The target is the Anaphase-promoting complex subunit 4 WD40 domain-containing protein from Mesangiospermae, possibly just one domain of it.

Target sequence: MEGIRYYEKGALALSGMPDAQSKPVLLCSLNDNTVRLYDLPSFSDRGRIFSKQEIRAIQAGPGGLFFTGDGTGELKVWQWVIDGSQTK

Starting nanobody, numbered sequentially along the chain: QVQLVESGGGLVQAGGSLRLSCAASRSTFSAELMGWYRQAPGKQRELVADITLDGSTNYADSVKGRFTIARDNAKNTAYLQMNSLKPEDTAVYYCNADFKEGLYLILWGQGTQVTVSS

Backbone model:
């Protein structure tokens, strides 16, 4: 499996972590005001977070949480939820 | 509990149109990003279109000029107008949004089937 992607906008922070069902996910913040999410190992697109301020840090937390920090000092706490497509 | 509910899918002939809707069940906070993804049998899920709170849009190359995303921020609802549909647009379409309910959440809908016959 090829695990390489190239971003025109540059990557700022990376974090690998399990979701609420223990499935591994990669989070990559870019200087285009997004965080890109990918299922692993497939590298399938799993969504994006938009932030007006660039996300500079991404950290896995306990109990299905993760944290993002931006350049203004705002810390957001995120909770993984169960994907609604679980039966198909 | 916050849920995203998709509607508007169905069977349509090639060249036809459909309009998908995605509504959040609770609207105490407007999503920063709402978007549509699709997954056809045997393929990876791919972004179709997304739209930010202030109206900036992004489209996959395969749908540019044919699909239009819009949102109604007062209703926390996103719409995907799909015109000039082709058989390769056949897929389950999923709504995705971030939302604040105490903590920040990344939400996915259950999906709605779009089938385009030739």
């Amino acid at each position: 499996m090829e695990g390489i992607r190239y971003y025109e906008k540059g990557a700022l922070a990376l974090s690998g972590m399990p979701d609420a069902q223990s499935k591994p996910v990669l989070l990559c913040s870019l200087n285009d005001n997004t965080v890109r999410l990918y299922d692993l190992p497939s590298f399938s697109d799993r969504g994006r977070i938009f932030s007006k301020q660039e996300i500079r840090a991404i950290q896995a937390g306990p109990g299905g949480l993760f944290f993002t920090g931006d350049g203004t000092g705002e810390l957001k706490v995120w909770q993984w939820v169960i994907d609604g497509s679980q039966t198909k | 509990q916050v849920q995203l509910v998709e509607s508007g899918g169905g069977l349509v002939q090639a060249g036809g149109s459909l309009r998908l809707s995605c509504a959040a069940s609770r609207s105490t906070f407007s999503a920063e990003l709402m978007g549509w993804y699709r997954q056809a049998p045997g393929k990876q899920r791919e972004l179709v279109a997304d739209i930010t709170l202030d109206g900036s849009t992004n489209y996959a190359d395969s749908v540019k000029g044919r699909f239009t995303i819009a949102r109604d921020n007062a209703k926390n609802t996103a719409y995907l107008q799909m015109n000039s549909l082709k058989p390769e647009d056949t897929a389950v379409y999923y709504c995705n949004a971030d939302f604040k309910e105490g903590l920040y959440l990344i939400l996915w809908g259950q999906g709605t089937q779009v089938t385009v016959s030739s």

All structures here are predicted, and every statement about binding comes from computing on them rather than from measurement.

Round 1 makes the mutation L107V in CDR3 of the starting nanobody, our first template, and is expected to reduce affinity. The binder's L107 rests against V81 in a target loop. Valine is also hydrophobic, but it is shorter and branches closer to the backbone, so it may not reach as well. The variant cannot be placed on the target reliably, which leaves this explanation an inference.

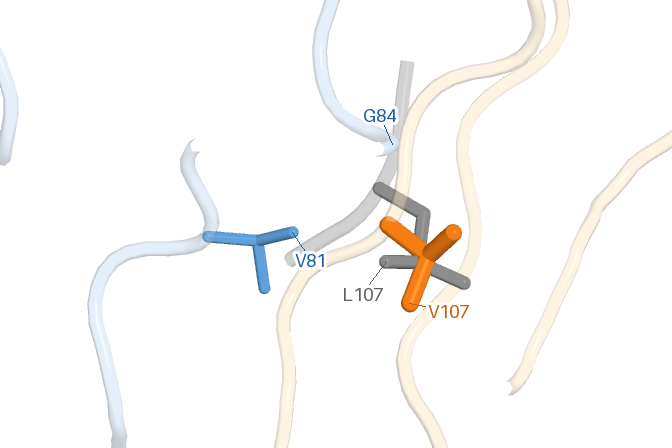
L107V near target V81 and G84, with the old side chain in gray, the new one in orange and target residues in blue. Throughout, dashed lines are the polar contacts of just the one model drawn; some don't hold up in repeat predictions, and the text doesn't count them.

Round 2 combines L33D in CDR1 with Y104H in CDR3, and predicted affinity falls sharply. In the template, L33 lies against target R48 and F50. Y104 packs against target K76 and W78, while its backbone hydrogen-bonds to the backbones of V77 and Q79, much as neighboring strands do in a sheet. The variant has no dependable binding geometry. Both mutations trade nonpolar surface for polarity, and either could be responsible.

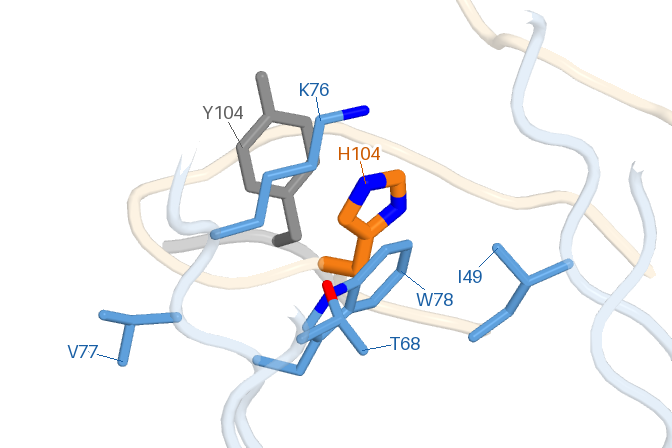
Y104H, overlaid on the template's pose, near target K76, V77 and W78.

In round 3, the CDR3 pair L103K and Y104I is expected to reduce affinity. L103 sits against target V77 and Q79, and lysine puts a charge there. Isoleucine keeps position 104 hydrophobic but removes the flat ring that lies against target K76 and W78. The lost ring is a plausible cause, although the variant's placement is uncertain and the two effects cannot be separated.

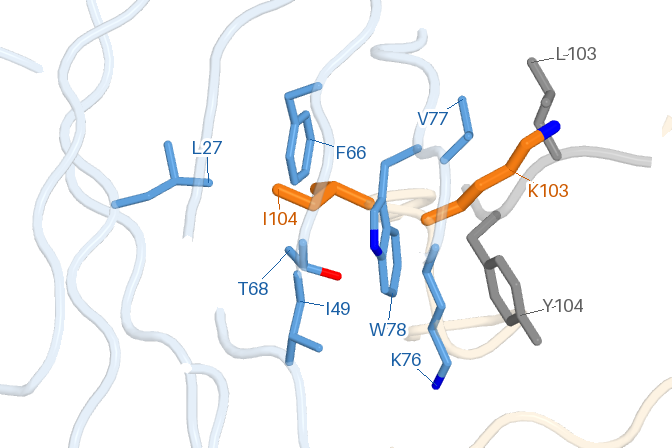
Y104I and L103K, laid onto the template's pose, with target residues including K76, V77 and W78.

Round 4 tests E32V in CDR1, for which a large loss of affinity is predicted. E32 only grazes target F50 and K52, and no reliable complex emerges with valine. Such light contact does not explain so large an effect. The glutamate may offer a useful negative charge near K52, or it may help shape CDR1.

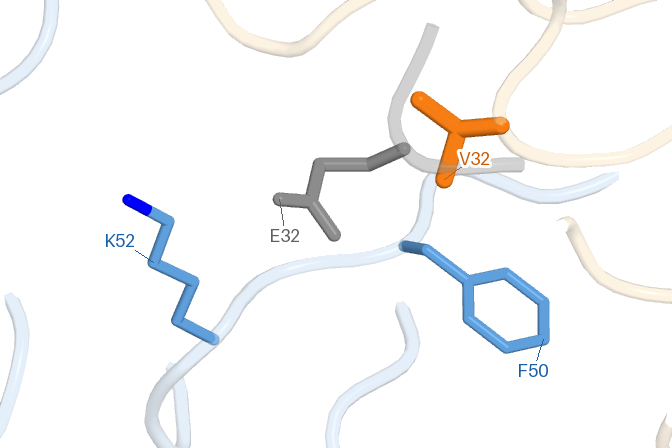
E32V beside target F50 and K52.

Round 5 introduces L103R and Y104W, which together are expected to enhance affinity. R103 keeps leucine's contacts with target V77 and Q79, reaches L65 as well, and forms a hydrogen bond to Q79. Arginine can do both jobs because it carries a polar tip on a long aliphatic stem. W104 preserves the backbone pairing and presents a broader ring to target K76 and W78. Elsewhere, binder Q44 loses its packing on target S44, and binder L107 loosens from target V81. The gain belongs to the pair, and both mutations enter the template.

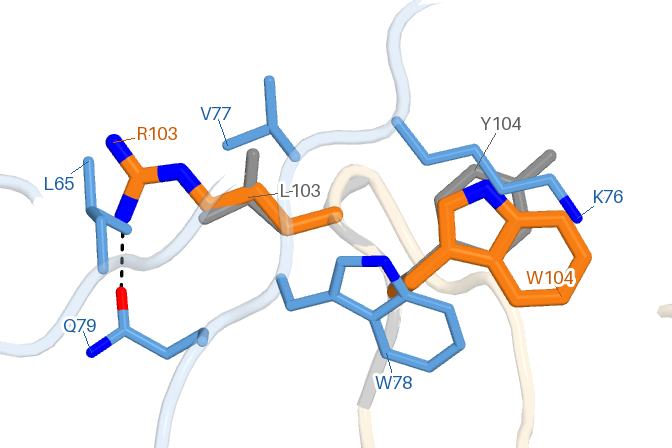
Y104W and L103R against target L65, K76, V77, W78 and Q79.

Round 6 makes W104D, and is expected to reduce affinity greatly. Aspartate has little surface with which to replace the indole against target K76 and W78, and the variant finds no convincing pose. It could in principle still make the backbone hydrogen bonds, and might even attract K76. We can infer that these possibilities do not make up for the packing of a large side chain.

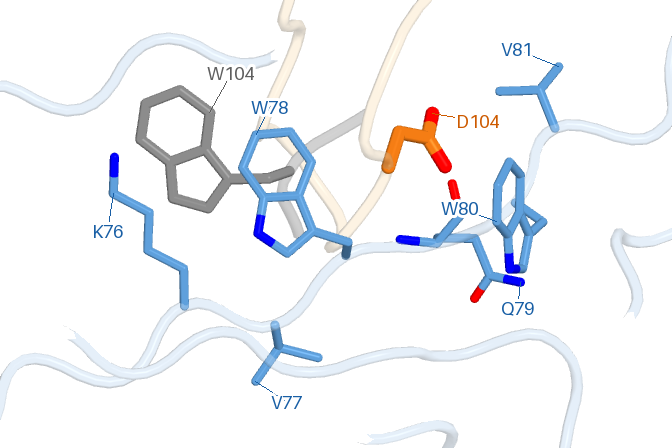
W104D, overlaid on the template's pose, beside the target stretch from K76 to V81.

With R103H and W104N in round 7, modelled affinity drops steeply. Histidine lacks arginine's reach toward target L65 and Q79, and asparagine is small and polar where tryptophan covers target K76 and W78. The complex is too uncertain to show new contacts. The result agrees with round 6, but says little about histidine on its own.

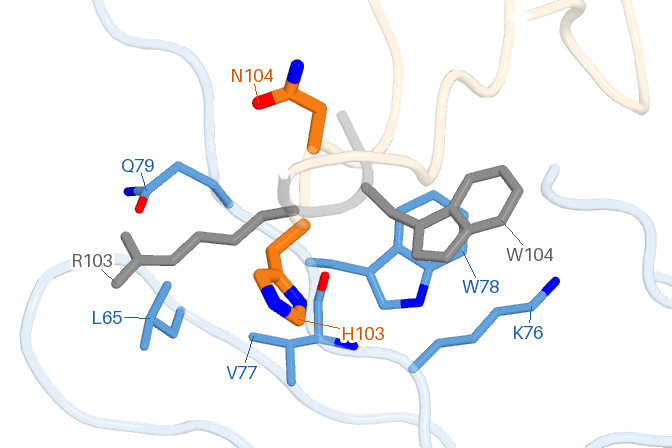
W104N and R103H, placed in the template's pose, near target L65 and K76 to Q79.

Round 8 brings D98A to CDR3, and the prediction is much weaker binding. D98 packs against target W78, and cutting it back to a methyl group leaves the binder without a well-defined position on the target. The site may need a side chain with more reach, a polar end, or both. This mutation cannot tell those needs apart.

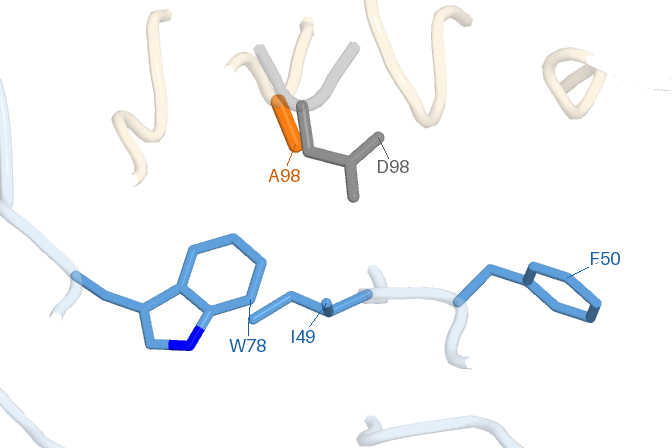
D98A near target I49, F50 and W78.

Round 9 pairs N96D with W104Y in CDR3, and is expected to reduce affinity substantially. N96 only brushes target G47 and R48, while W104 lies against target K76 and W78. No trustworthy pose is obtained for the variant. Tyrosine is compatible with this interface in the starting design, which casts some suspicion on the new charge at 96, but this round does not isolate it.

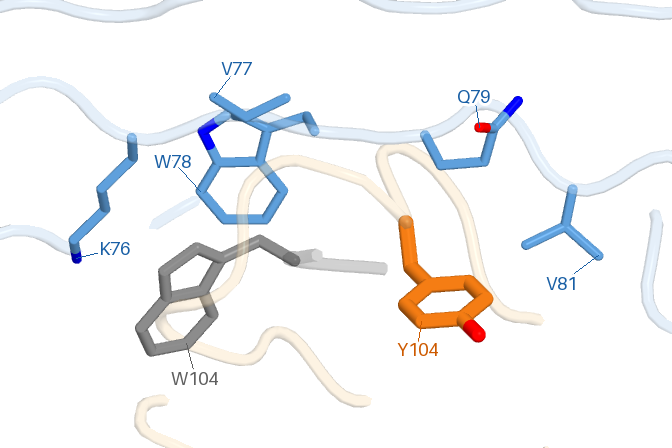
W104Y, overlaid on the template's pose, near target K76, W78 and their neighbors.

In round 10, L107D is predicted to weaken binding severely. L107 has only a glancing contact with target V81 in this template, and the aspartate variant has no reliable placement. The lost contact seems too small to account for the result. A carboxylate may be unwelcome beside a loop that contains both the hydrophobic V81 and the acidic D83.

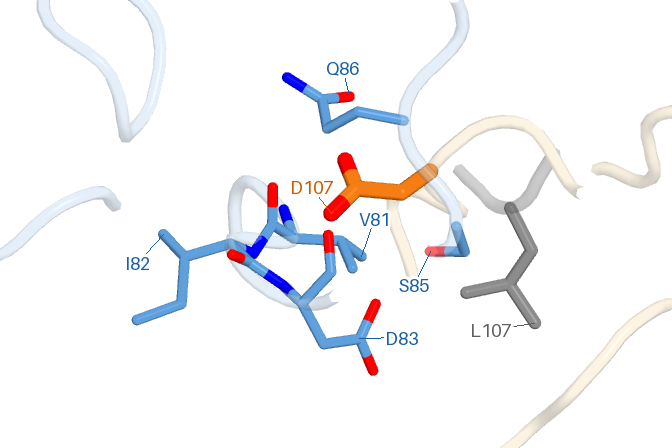
L107D, laid onto the template's pose, near target V81, D83, S85 and Q86.

Round 11 makes D98Q, which is expected to enhance affinity. Q98 retains the contact with target W78, adds packing against I49, and hydrogen-bonds to the backbone of target F50. Glutamine is one carbon longer than aspartate, and its neutral amide can donate hydrogen bonds as well as accept them. Taken with the alanine result, this suggests that the site favors length with a polar tip. Elsewhere, binder D50 gains a salt bridge to target R48, binder I106 reaches target L37, and binder L107 settles back onto target V81. Q98 joins the template.

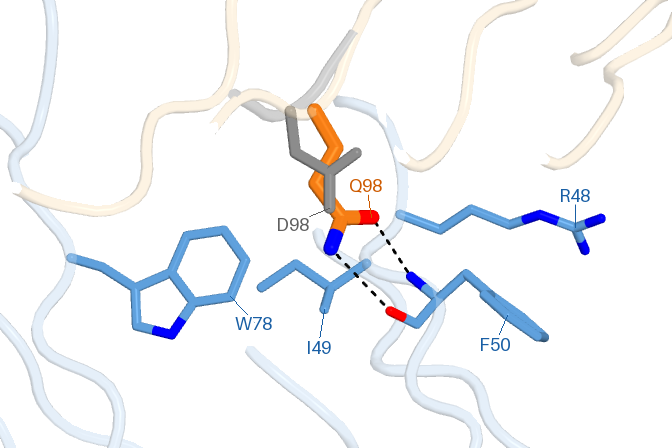
D98Q among target R48, I49, F50 and W78.

Round 12 applies W104Y and I106G, and a large reduction in affinity is expected. I106 nestles among target L37, I49 and W78, a hydrophobic patch that glycine would leave uncovered while also making CDR3 more flexible. Tyrosine offers a smaller ring to target K76, V77 and W78. The variant's pose is unresolved. Losing the side chain at 106 is chemically the more drastic change, but the blame cannot be divided.

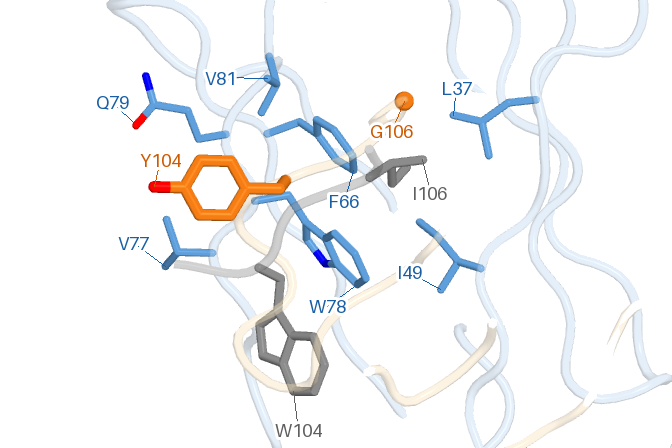
W104Y and I106G, overlaid on the template's pose, with target residues including L37, I49 and W78.

For Q98L with W104F in round 13, the computed affinity is far lower. Leucine cannot make the side-chain hydrogen bond that Q98 forms with the backbone of target F50, and phenylalanine has less surface than tryptophan to lay against target K76 and W78. With no credible pose to inspect, either loss may matter. The result fits a preference for polarity at 98 without establishing it.

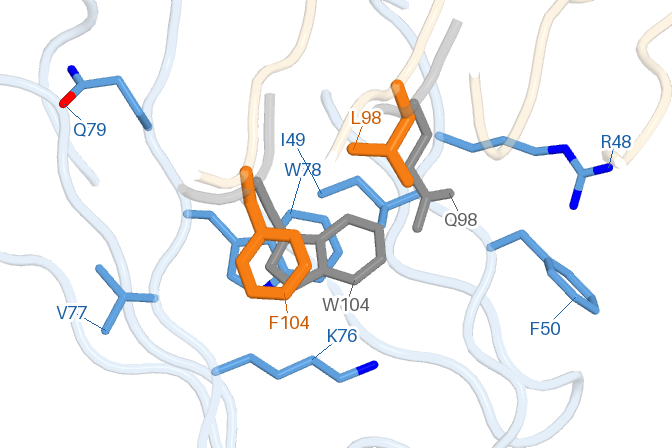
W104F and Q98L near target R48 to F50 and K76 to Q79.

Round 14 tests N96D alone, and it is expected to reduce affinity drastically. N96 makes only faint contact with target G47 and R48, yet the variant cannot be positioned with any certainty. Aspartate has nearly the same shape as asparagine, so the added charge or the lost hydrogen-bond donor is the likely problem. This mutation could therefore explain round 9 without any help from W104Y. A nearby target arginine does not guarantee that an acid will be favored.

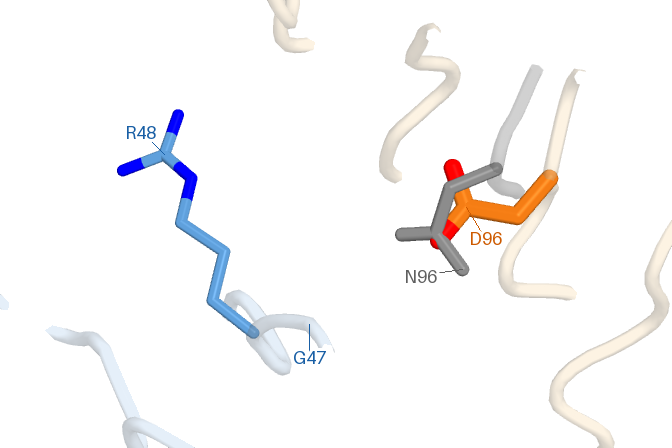
N96D beside target G47 and R48.

Round 15 combines L105K and I106L in CDR3, and predicted affinity rises. K105 lies against target Q79 and V81 just as leucine does, presumably using its aliphatic stem and leaving its charge exposed. L106 contacts the same target L37, I49 and W78 as isoleucine. Since the partners are unchanged, the contacts do not explain the gain, and neither mutation can take the credit alone. Both are carried into the template.

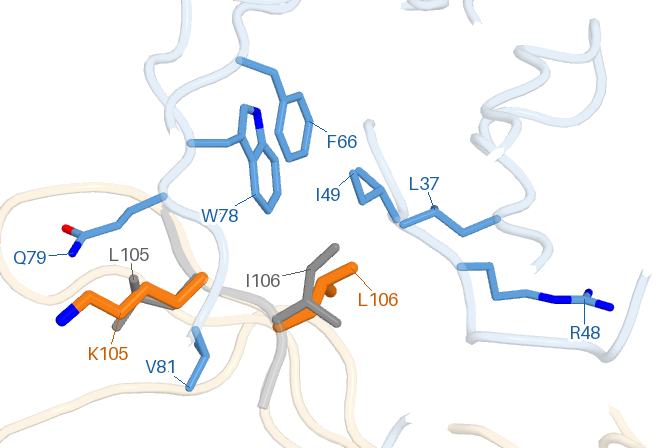
I106L and L105K with target residues including L37, I49, W78, Q79 and V81.

In round 16, R103Q and L107F are expected to reduce affinity. Q103 packs against target V77, W78 and Q79, but lacks arginine's contact with L65 and its hydrogen bond to Q79. F107 stays on target V81 without finding new partners. Binder N58 gains a contact with target R48, while binder L106 loses target L37. The shorter reach at 103 is a reasonable explanation, though the bulkier ring at 107 may contribute.

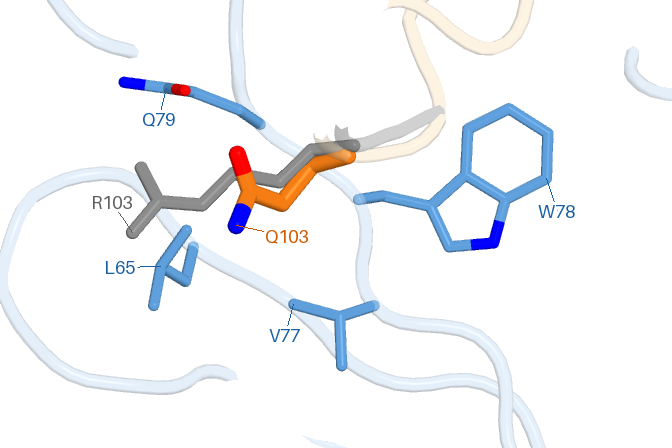
R103Q against target L65, V77, W78 and Q79.

Round 17 makes D50Y in CDR2, and is expected to enhance affinity. Despite the salt bridge seen in round 11, binder D50 is only in marginal contact with target R48 in this template. The new tyrosine packs against target F50, so pairing the aromatic rings appears to be worth more than keeping the acid. The interface also shifts: binder L107 gains target D83, and binder W108 gains target D83 and S85. Meanwhile binder L33, Y37 and T52 lose their packing on target R48, D45 and F50, respectively. Y50 is kept.

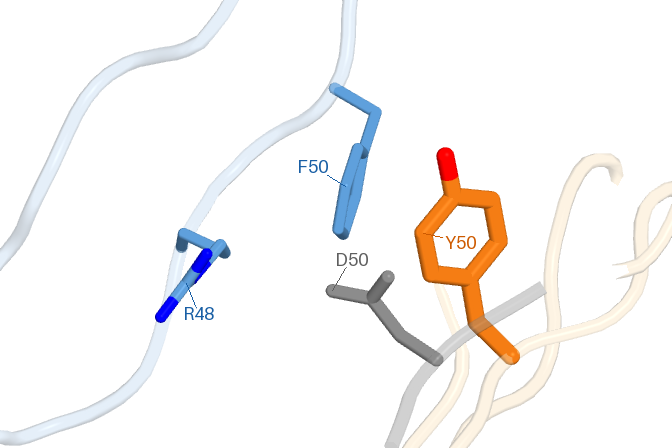
D50Y beside target R48 and F50.

The best design overall is the product of round 17, carrying D50Y, D98Q, L103R, Y104W, L105K and I106L. It is predicted to bind far more strongly than the starting nanobody, and its interface is modelled with confidence.

Final sequence: QVQLVESGGGLVQAGGSLRLSCAASRSTFSAELMGWYRQAPGKQRELVAYITLDGSTNYADSVKGRFTIARDNAKNTAYLQMNSLKPEDTAVYYCNAQFKEGRWKLLWGQGTQVTVSS

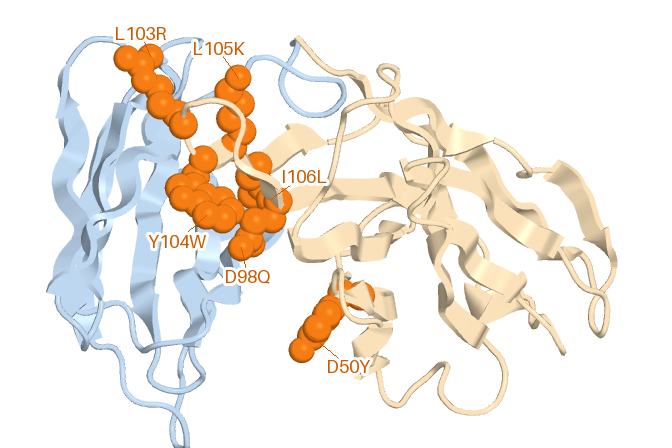
The whole final complex, with the target in pale blue, the binder in pale orange and the side chains that differ from the start as orange spheres.

The predictions favor a binder whose CDR3 pairs with the target strand from K76 to Q79. Position 104 supplies the backbone hydrogen bonds and appears to need a large aromatic side chain against target K76 and W78. The best design uses tryptophan there, beside an arginine at 103 that reaches target L65 and hydrogen-bonds to Q79. Lysine at 105 lies along target Q79 and V81. Position 106 seems suited to an aliphatic residue facing target L37, I49 and W78, although that packing is not prominent in the final model.

Target F50 is the other focus. The predictions favor glutamine at binder position 98 to hydrogen-bond to its backbone while packing on W78, and tyrosine at binder position 50 to meet its ring, supported by binder L33 and L47. Along the target loop from V81 to Q86, they favor keeping leucine at 107, next to the framework W108.

The predictions disfavor aspartate at binder positions 96, 104 and 107, alanine at 98, and valine at 32 or 107. Glycine at 106 and leucine at 98 are also suspect, though each appears only alongside another mutation. Binder E32 and N96 are best retained, since replacing them as tried here is predicted to cost far more than their light contacts suggest.